# Stepwise edits to a minibinder against a Butyrivibrio LytTR-type domain

The starting design was a 67-residue minibinder, modelled with its fourth strand paired along a strand of the target, an HTH LytTR-type domain-containing protein from Butyrivibrio. All structures and effects on binding were computed rather than measured.

Target sequence: MDSRIFSKQHGGGVALLRQSEIVYLQVDDKYINIYTDTNKYYVRSSLNECMRKLEKNFVRISRNVVVNFDNAVCVQDGEVIVNNGDKLSVSRRRWKEVKMAYMVYLNEK

Starting design: EEPPRRIRFSARFEGDRLVVTATADNADPEATLVYAFPFGPEPEGETFLLIANDDGAASDILRIRVV

A model of the two together, with the target as the first chain:
């Protein structure tokens, strides 16, 4: 039972998402796709707006992707691999800073 | 160029429920929707993201943190 799923009948609904279950967010045109371990949600918003409401373990890795480091398995070879098996590309300009951020994150865990 | 309608939220805890009020810009005031969700005990500091998963309307976004 997922007590965080709300009515999705006709015309949409409201979703309350546990942030620890979010794996990553991805821009899709006017929408942000939000991937959890088991579901996909979407919201019409911007990645910046979403980030203002997300905890500090969410890190932008490219123009279009924010990842939850709590759900990252490894950071290597220009990618973040997450615990659902997806491989998320890190932009070249951000690679050094993303590697550094992940090392800091691991040290603080 | 036309901005989409915007969904706005307010939320508060009432006992073991989270009560969410959602209103769209330019909507009839009486069309305000109220959701009451079971919200059991959660660890202190647990955080959530409240969004409107709606067709075409821009969503307000709230962070909900257990205190």
């Amino acid at each position: 039972m997922d007590s965080r799923i709300f009515s999705k009948q006709h015309g949409g609904g409201v979703a309350l998402l546990r942030q620890s279950e979010i794996v990553y967010l991805q821009v899709d045109d006017k929408y942000i796709n939000i991937y959890t371990d088991t579901n996909k949600y979407y919201v019409r918003s911007s990645l910046n707006e979403c980030m203002r409401k997300l905890e500090k373990n969410f890190v932008r890795i490219s123009r279009n992707v924010v990842v939850n480091f709590d759900n990252a398995v490894c950071v290597q070879d220009g990618e973040v691999i997450v615990n659902n098996g997806d491989k998320l590309s890190v932009s070249r300009r951000r690679w050094k800073e993303v590697k550094m951020a992940y090392m800091v994150y691991l040290n603080e865990k | 160029e036309e901005p989409p309608r915007r969904i706005r939220f307010s939320a508060r805890f009432e006992g073991d429920r989270l009560v969410v009020t959602a209103t769209a810009d330019n909507a009839d005031p009486e069309a305000t929707l109220v959701y009451a969700f079971p919200f059991g005990p959660e660890p202190e500091g647990e955080t959530f993201l409240l969004i409107a998963n709606d067709d075409g309307a821009a969503s307000d976004i709230l962070r909900i943190r257990v205190v």

Binder residues T47, L49, I51 and N53 formed backbone hydrogen bonds with target Q19, L17, A15 and G13, respectively. Binder F48 and L50, assisted by nearby hydrophobic side chains, covered the patch around target V14 and L16. Salt bridges to target R18, E49 and E55 lay at the margins. Below, residues belong to the binder unless identified as the target's.

## Step 1. P4A, T47Y and I51A

Following P4A, T47Y and I51A, predicted binding to the target was greatly reduced. The binder shifted: Y47 lay against target L16, L17 and R18, where F48 had been, and E46 took over the backbone pairing with target Q19. A51 lost the hydrogen bond to target A15, and A4 no longer rested on target R44. The strand appeared to have slipped out of register, although no single edit could be blamed.

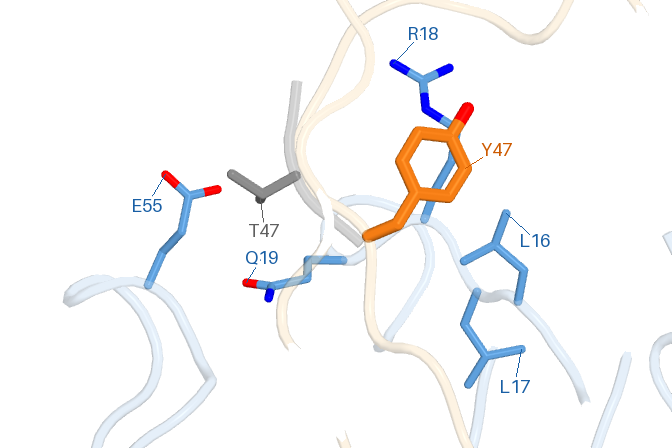
T47Y beside target L16, R18 and Q19, with the old side chain in gray, the new one in orange and target residues in blue. Each close-up shows one of several predicted models, with close polar atoms joined by dashes; the discussion ignores those that don't recur across predictions.

## Step 2. F48L

The modelled grip of the F48L variant on the target loosened. Like phenylalanine, leucine touched target L16, L17 and R18 and hydrogen-bonded through its backbone to target Q19, but the salt bridge from E46 to target R18 disappeared. A flat aromatic ring may support that arginine better than a smaller, branched side chain. The starting design remained the running best.

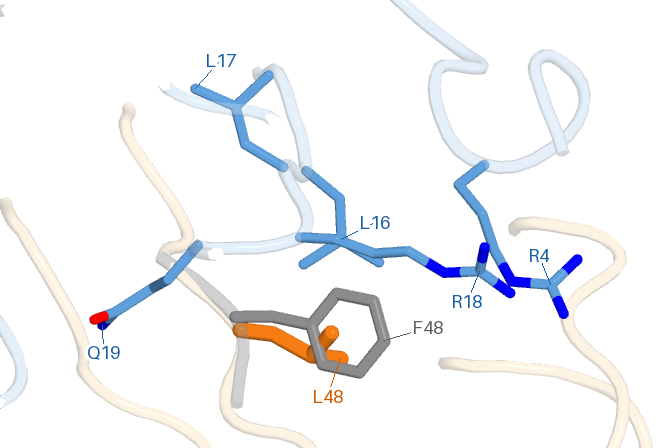
F48L with target L16, L17, R18 and Q19.

## Step 3. D54E and R63Q

For D54E with R63Q, the computed verdict was beneficial, and both edits were carried forward. D54 had only grazed the target's G11–G13 segment, whereas the longer glutamate rested on target G12. Q63 exchanged a salt bridge with target E55 for hydrogen bonds to that residue and to the backbone of target K53. N53 also gained contact with target Y41. Either edit could have supplied the benefit.

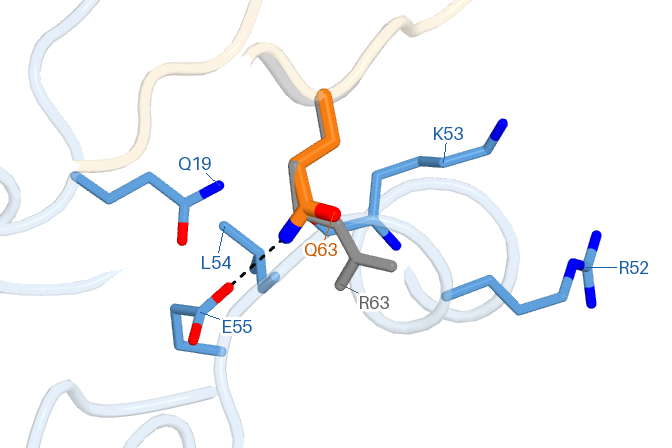
R63Q near target K53, L54 and E55.

## Step 4. T47W

T47W was predicted to strongly disfavor complex formation. Threonine had paired with the backbone of target Q19 and nestled against target Q19 and E55. The variant could not be placed reliably, so no new contacts could be read. A small, β-branched residue that favors strands plausibly suited this site better than a bulky indole.

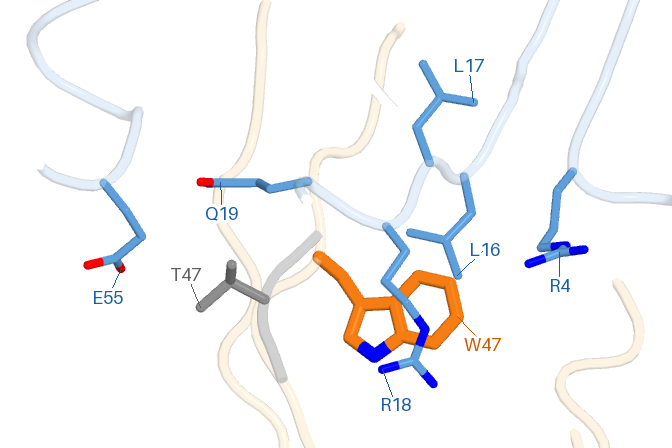
T47W with target R18, Q19 and E55.

## Step 5. F48L

The model suggested that F48L, now in the E54/Q63 background, left affinity far lower than before. Leucine again retained the local contacts, and E46 again lost its salt bridge to target R18. Farther away, P4 parted from target R44 and R6 from target E49, suggesting that the ring helped seat the binder as a whole.

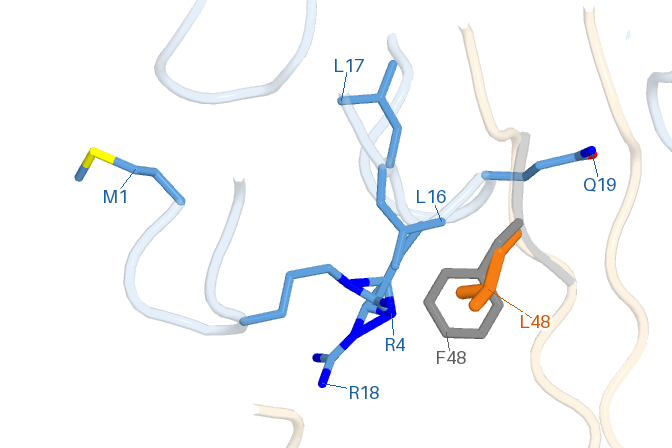
F48L among target R4, L16, L17 and R18.

## Step 6. L62A

Following L62A, computed binding was sharply reduced. L62, in the fifth strand, had made no stable target contact, and alanine merely brushed target K53. In the preceding loop, however, backbone hydrogen bonds from G56 to target Y31 and from S59 to target R44 were lost. The leucine may have supported the binder's own structure.

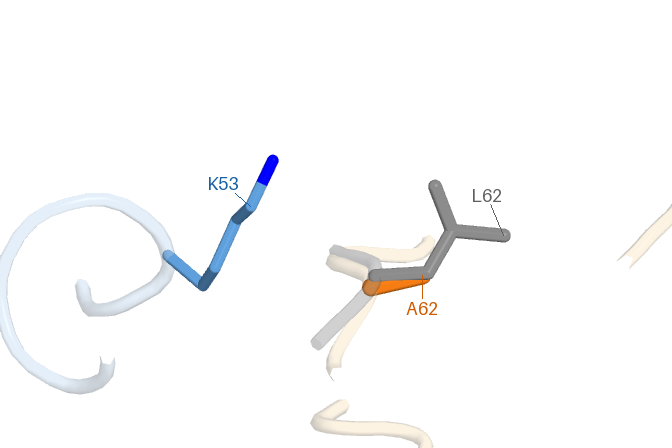
L62A beside target K53.

## Step 7. P43D and F48L

With P43D and F48L together, the predicted grip on the target loosened. The loop proline had lacked a lasting partner, whereas D43 formed salt bridges with target R4 and R18. L48 kept its contact with target L16 and R18 but lost target L17 and the hydrogen bond to target Q19. Given its earlier results alone, F48L was the likelier liability.

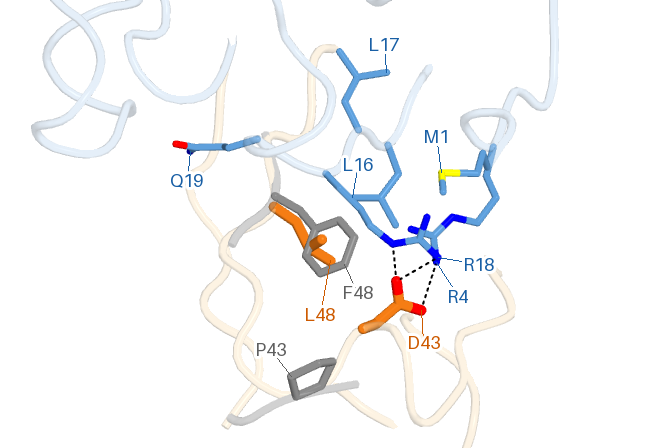
P43D and F48L with target R4, L16 and R18.

## Step 8. P43D

P43D alone was judged beneficial by the model and joined D54E and R63Q in the running best. Aspartate again bridged target R4 and R18, a pair of basic side chains well suited to a carboxylate. E42 switched its salt bridge from target R18 to target R4, E46 lost its own to target R18, and F48 gained contact with target R4. Comparison with step 7 indicated that F48L had masked a useful edit.

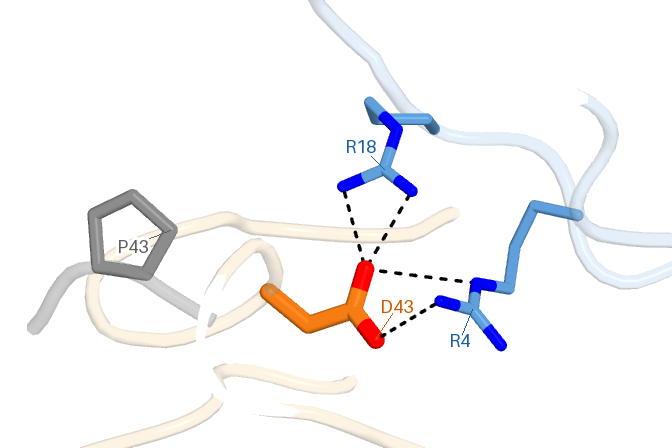
P43D with target R4 and R18, the old binder superimposed on the new pose.

## Step 9. L18S and I51P

L18S with I51P was expected to disfavor complex formation severely, and no dependable binding arrangement emerged. L18 had touched target L16, and I51 had paired with the backbone of target A15. Proline lacks the amide hydrogen used in strand pairing, while serine removes hydrophobic bulk from the second strand. Either could have caused the loss.

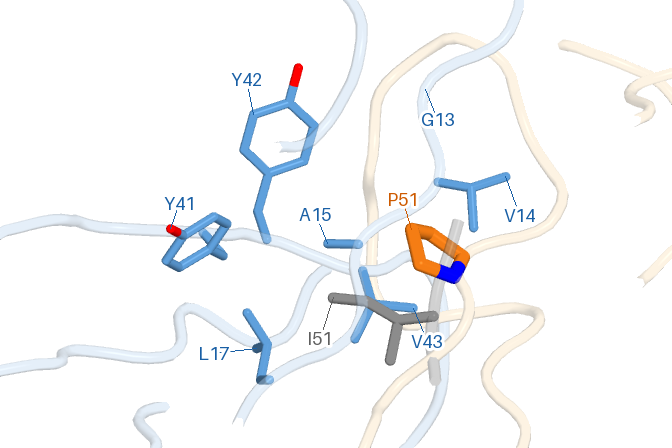
I51P near target V14, A15 and V43, the variant superimposed on the earlier design's pose.

## Step 10. F37V, F48L and N53W

The model suggested that F37V, F48L and N53W together left affinity much lower. V37 lost target V14, although it touched target R4, F6 and L16, and L48 retained only target L16 and R18. W53 spread across target I5 and G12–A15, giving up the asparagine's contacts with target Y41 and Y42. Because F48L was unfavorable alone, the effects of the other edits remained unresolved.

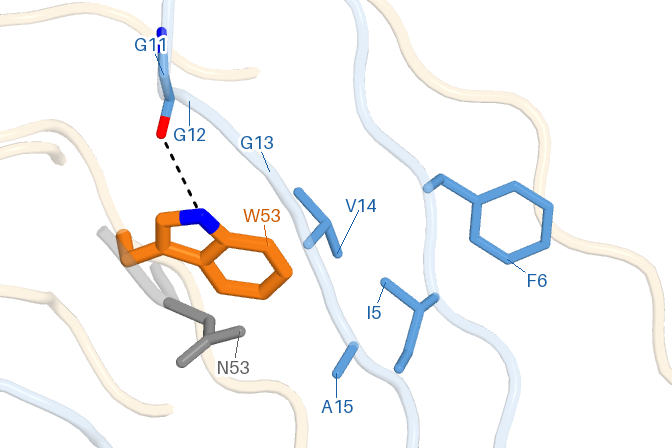
N53W with target I5 and G11–A15, the old binder superimposed on the new pose.

## Step 11. I61E

Following I61E, predicted binding was reduced. The loop isoleucine had lain against E49, C50 and K53 in a target helix. Glutamate gained a hydrogen bond to target S45, but lost the backbone bond to target K53 and brought negative charge close to target E49. Repulsion and the loss of hydrophobic surface probably outweighed the new bond.

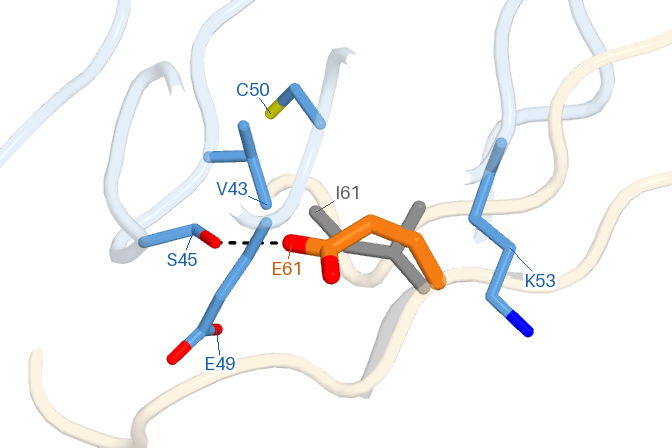
I61E among target S45, E49, C50 and K53.

## Step 12. T47W

The modelled grip of the T47W variant, now carrying D43, loosened greatly. The binder shifted as in step 1, with W47 against target L16, L17 and R18 and E46 paired to target Q19. The threonine's hydrogen bond to target E55 was gone. A large aromatic residue here may compete for the site normally held by F48, pulling the strand out of register.

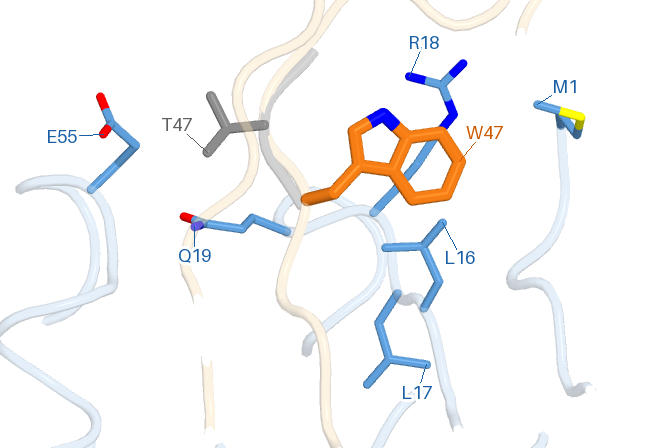
T47W with target L16, L17, R18 and Q19.

## Step 13. P4A and I51S

For P4A with I51S, the computed verdict was inconsequential, and neither edit was kept. S51 preserved the backbone bond to target A15 and still touched target V43, while A4 only skimmed target R44. Backbone pairing at position 51 thus seemed more important than hydrophobic bulk. The result also made P4A an unlikely cause of the loss in step 1.

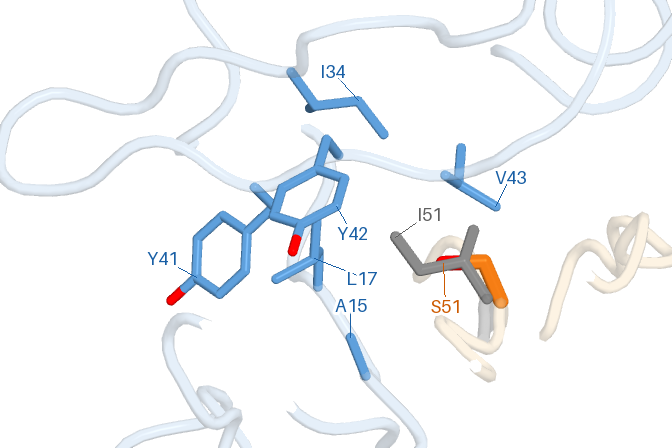
I51S with target A15, L17, I34 and V43.

## Step 14. E42V and E46D

E42V with E46D was predicted to weigh heavily against complex formation. Valine could not maintain the salt bridge to target R4 and scarcely reached target R18. D46 formed a salt bridge with target R18, which E46 had only grazed, but F37 lost target L16 and R6 lost target E49. Removing an acid beside the target's arginines was a plausible cause, although neither edit was tested alone.

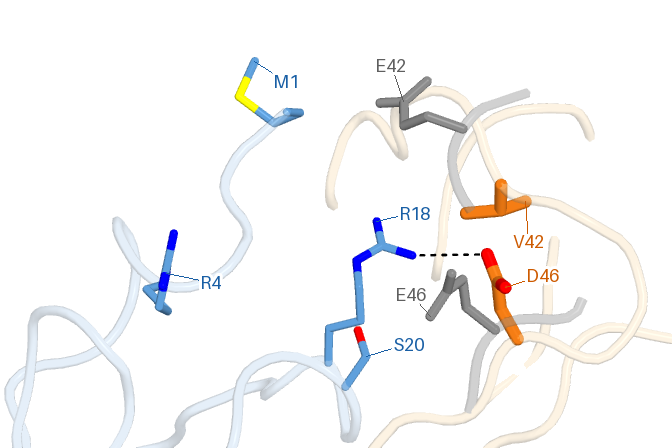
E42V and E46D near target R4, R18 and S20.

## Step 15. L62A

The model suggested that L62A, repeated in the D43 background, left affinity far lower than before. Leucine and alanine both made only glancing contact with target K53, so direct contacts did not explain the result. Distant losses, including F9 against target V14 and F48 against target R4, were again consistent with a structural role for L62.

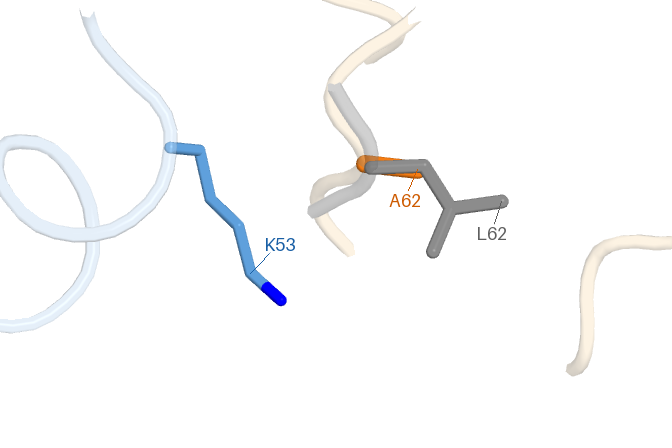
L62A with target K53.

## Step 16. Q63R

Following the reversion Q63R, predicted binding was essentially unaltered, and the running best kept Q63. Arginine restored the salt bridge to target E55 but gave up the hydrogen bond to the backbone of target K53, while E42 and D43 lost their bridges to target R4. The tie hinted that D54E had contributed to the gain in step 3, although the background had since changed.

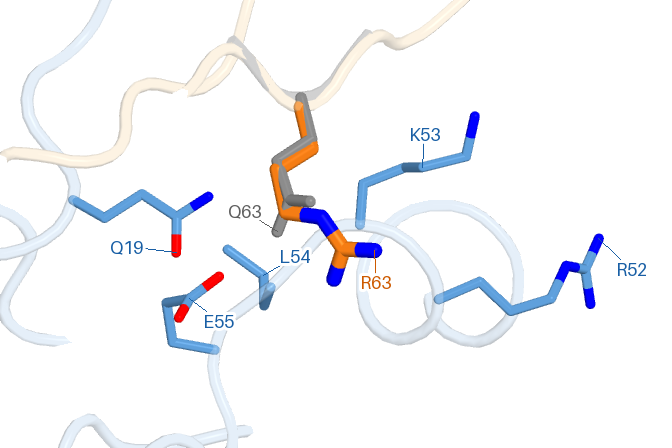
Q63R near target K53, L54 and E55.

## Step 17. L33R, A36S and L50V

With L33R, A36S and L50V, the modelled grip on the target tightened, and all three edits were kept. R33 and S36, at third-strand positions previously without stable target contacts, lightly touched target K8 and F6, respectively. L50 had rested on target L16, whereas V50 only brushed target V14–L16. These contacts did not explain the gain. Valine's preference for strands may have helped, but no edit was isolated.

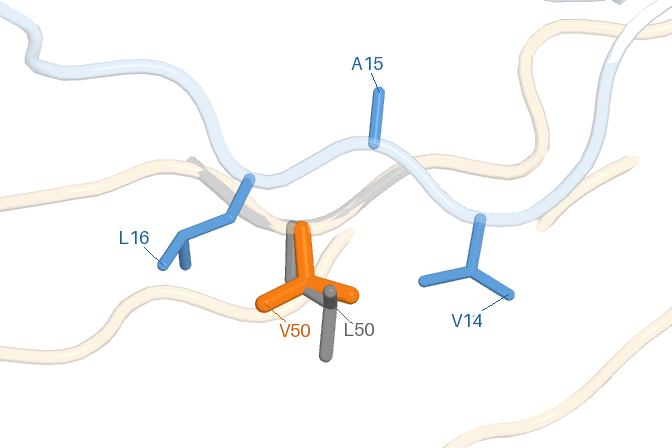
L50V beside target V14, A15 and L16.

## The overall best design

The best design carried L33R, A36S, P43D, L50V, D54E and R63Q. It was predicted to bind far better than the starting design, and its interface was modelled with confidence.

Final design: EEPPRRIRFSARFEGDRLVVTATADNADPEATRVYSFPFGPEDEGETFLVIANEDGAASDILQIRVV

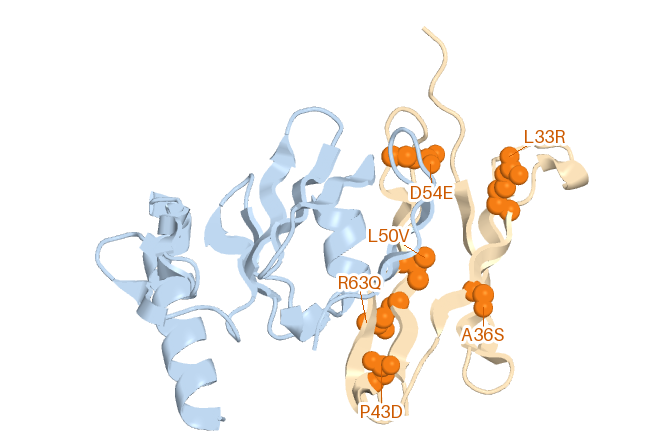
The whole final complex, with the target in pale blue, the binder in pale orange and side chains that differ from the start as orange spheres.

## What this target wants from a binder

The predictions favored a strand held in register, with binder positions 47, 49, 51 and 53 paired to the backbone of target Q19, L17, A15 and G13. They preferred a small threonine at 47 and an aromatic phenylalanine at 48, lying across target L16–R18. Position 51 tolerated serine when the pairing survived. In the best design, F9, Y35, F37 and F39 supplied aromatic cover for the patch formed by target F6, V14 and L16.

Around this core, the predictions favored an acidic loop facing target R4 and R18, most clearly through aspartate at 43 and probably glutamate at 42. They also preferred hydrophobic isoleucine at 61, against the target helix, and leucine at 62, although it scarcely met the target. Glutamine and arginine served about equally at 63.

The predictions argued against large aromatics at 47, leucine at 48, an acid at 61 near target E49, and trimming L62 to alanine. Proline in the paired strand and loss of charge at 42 were also suspect, although each was tested only alongside another edit.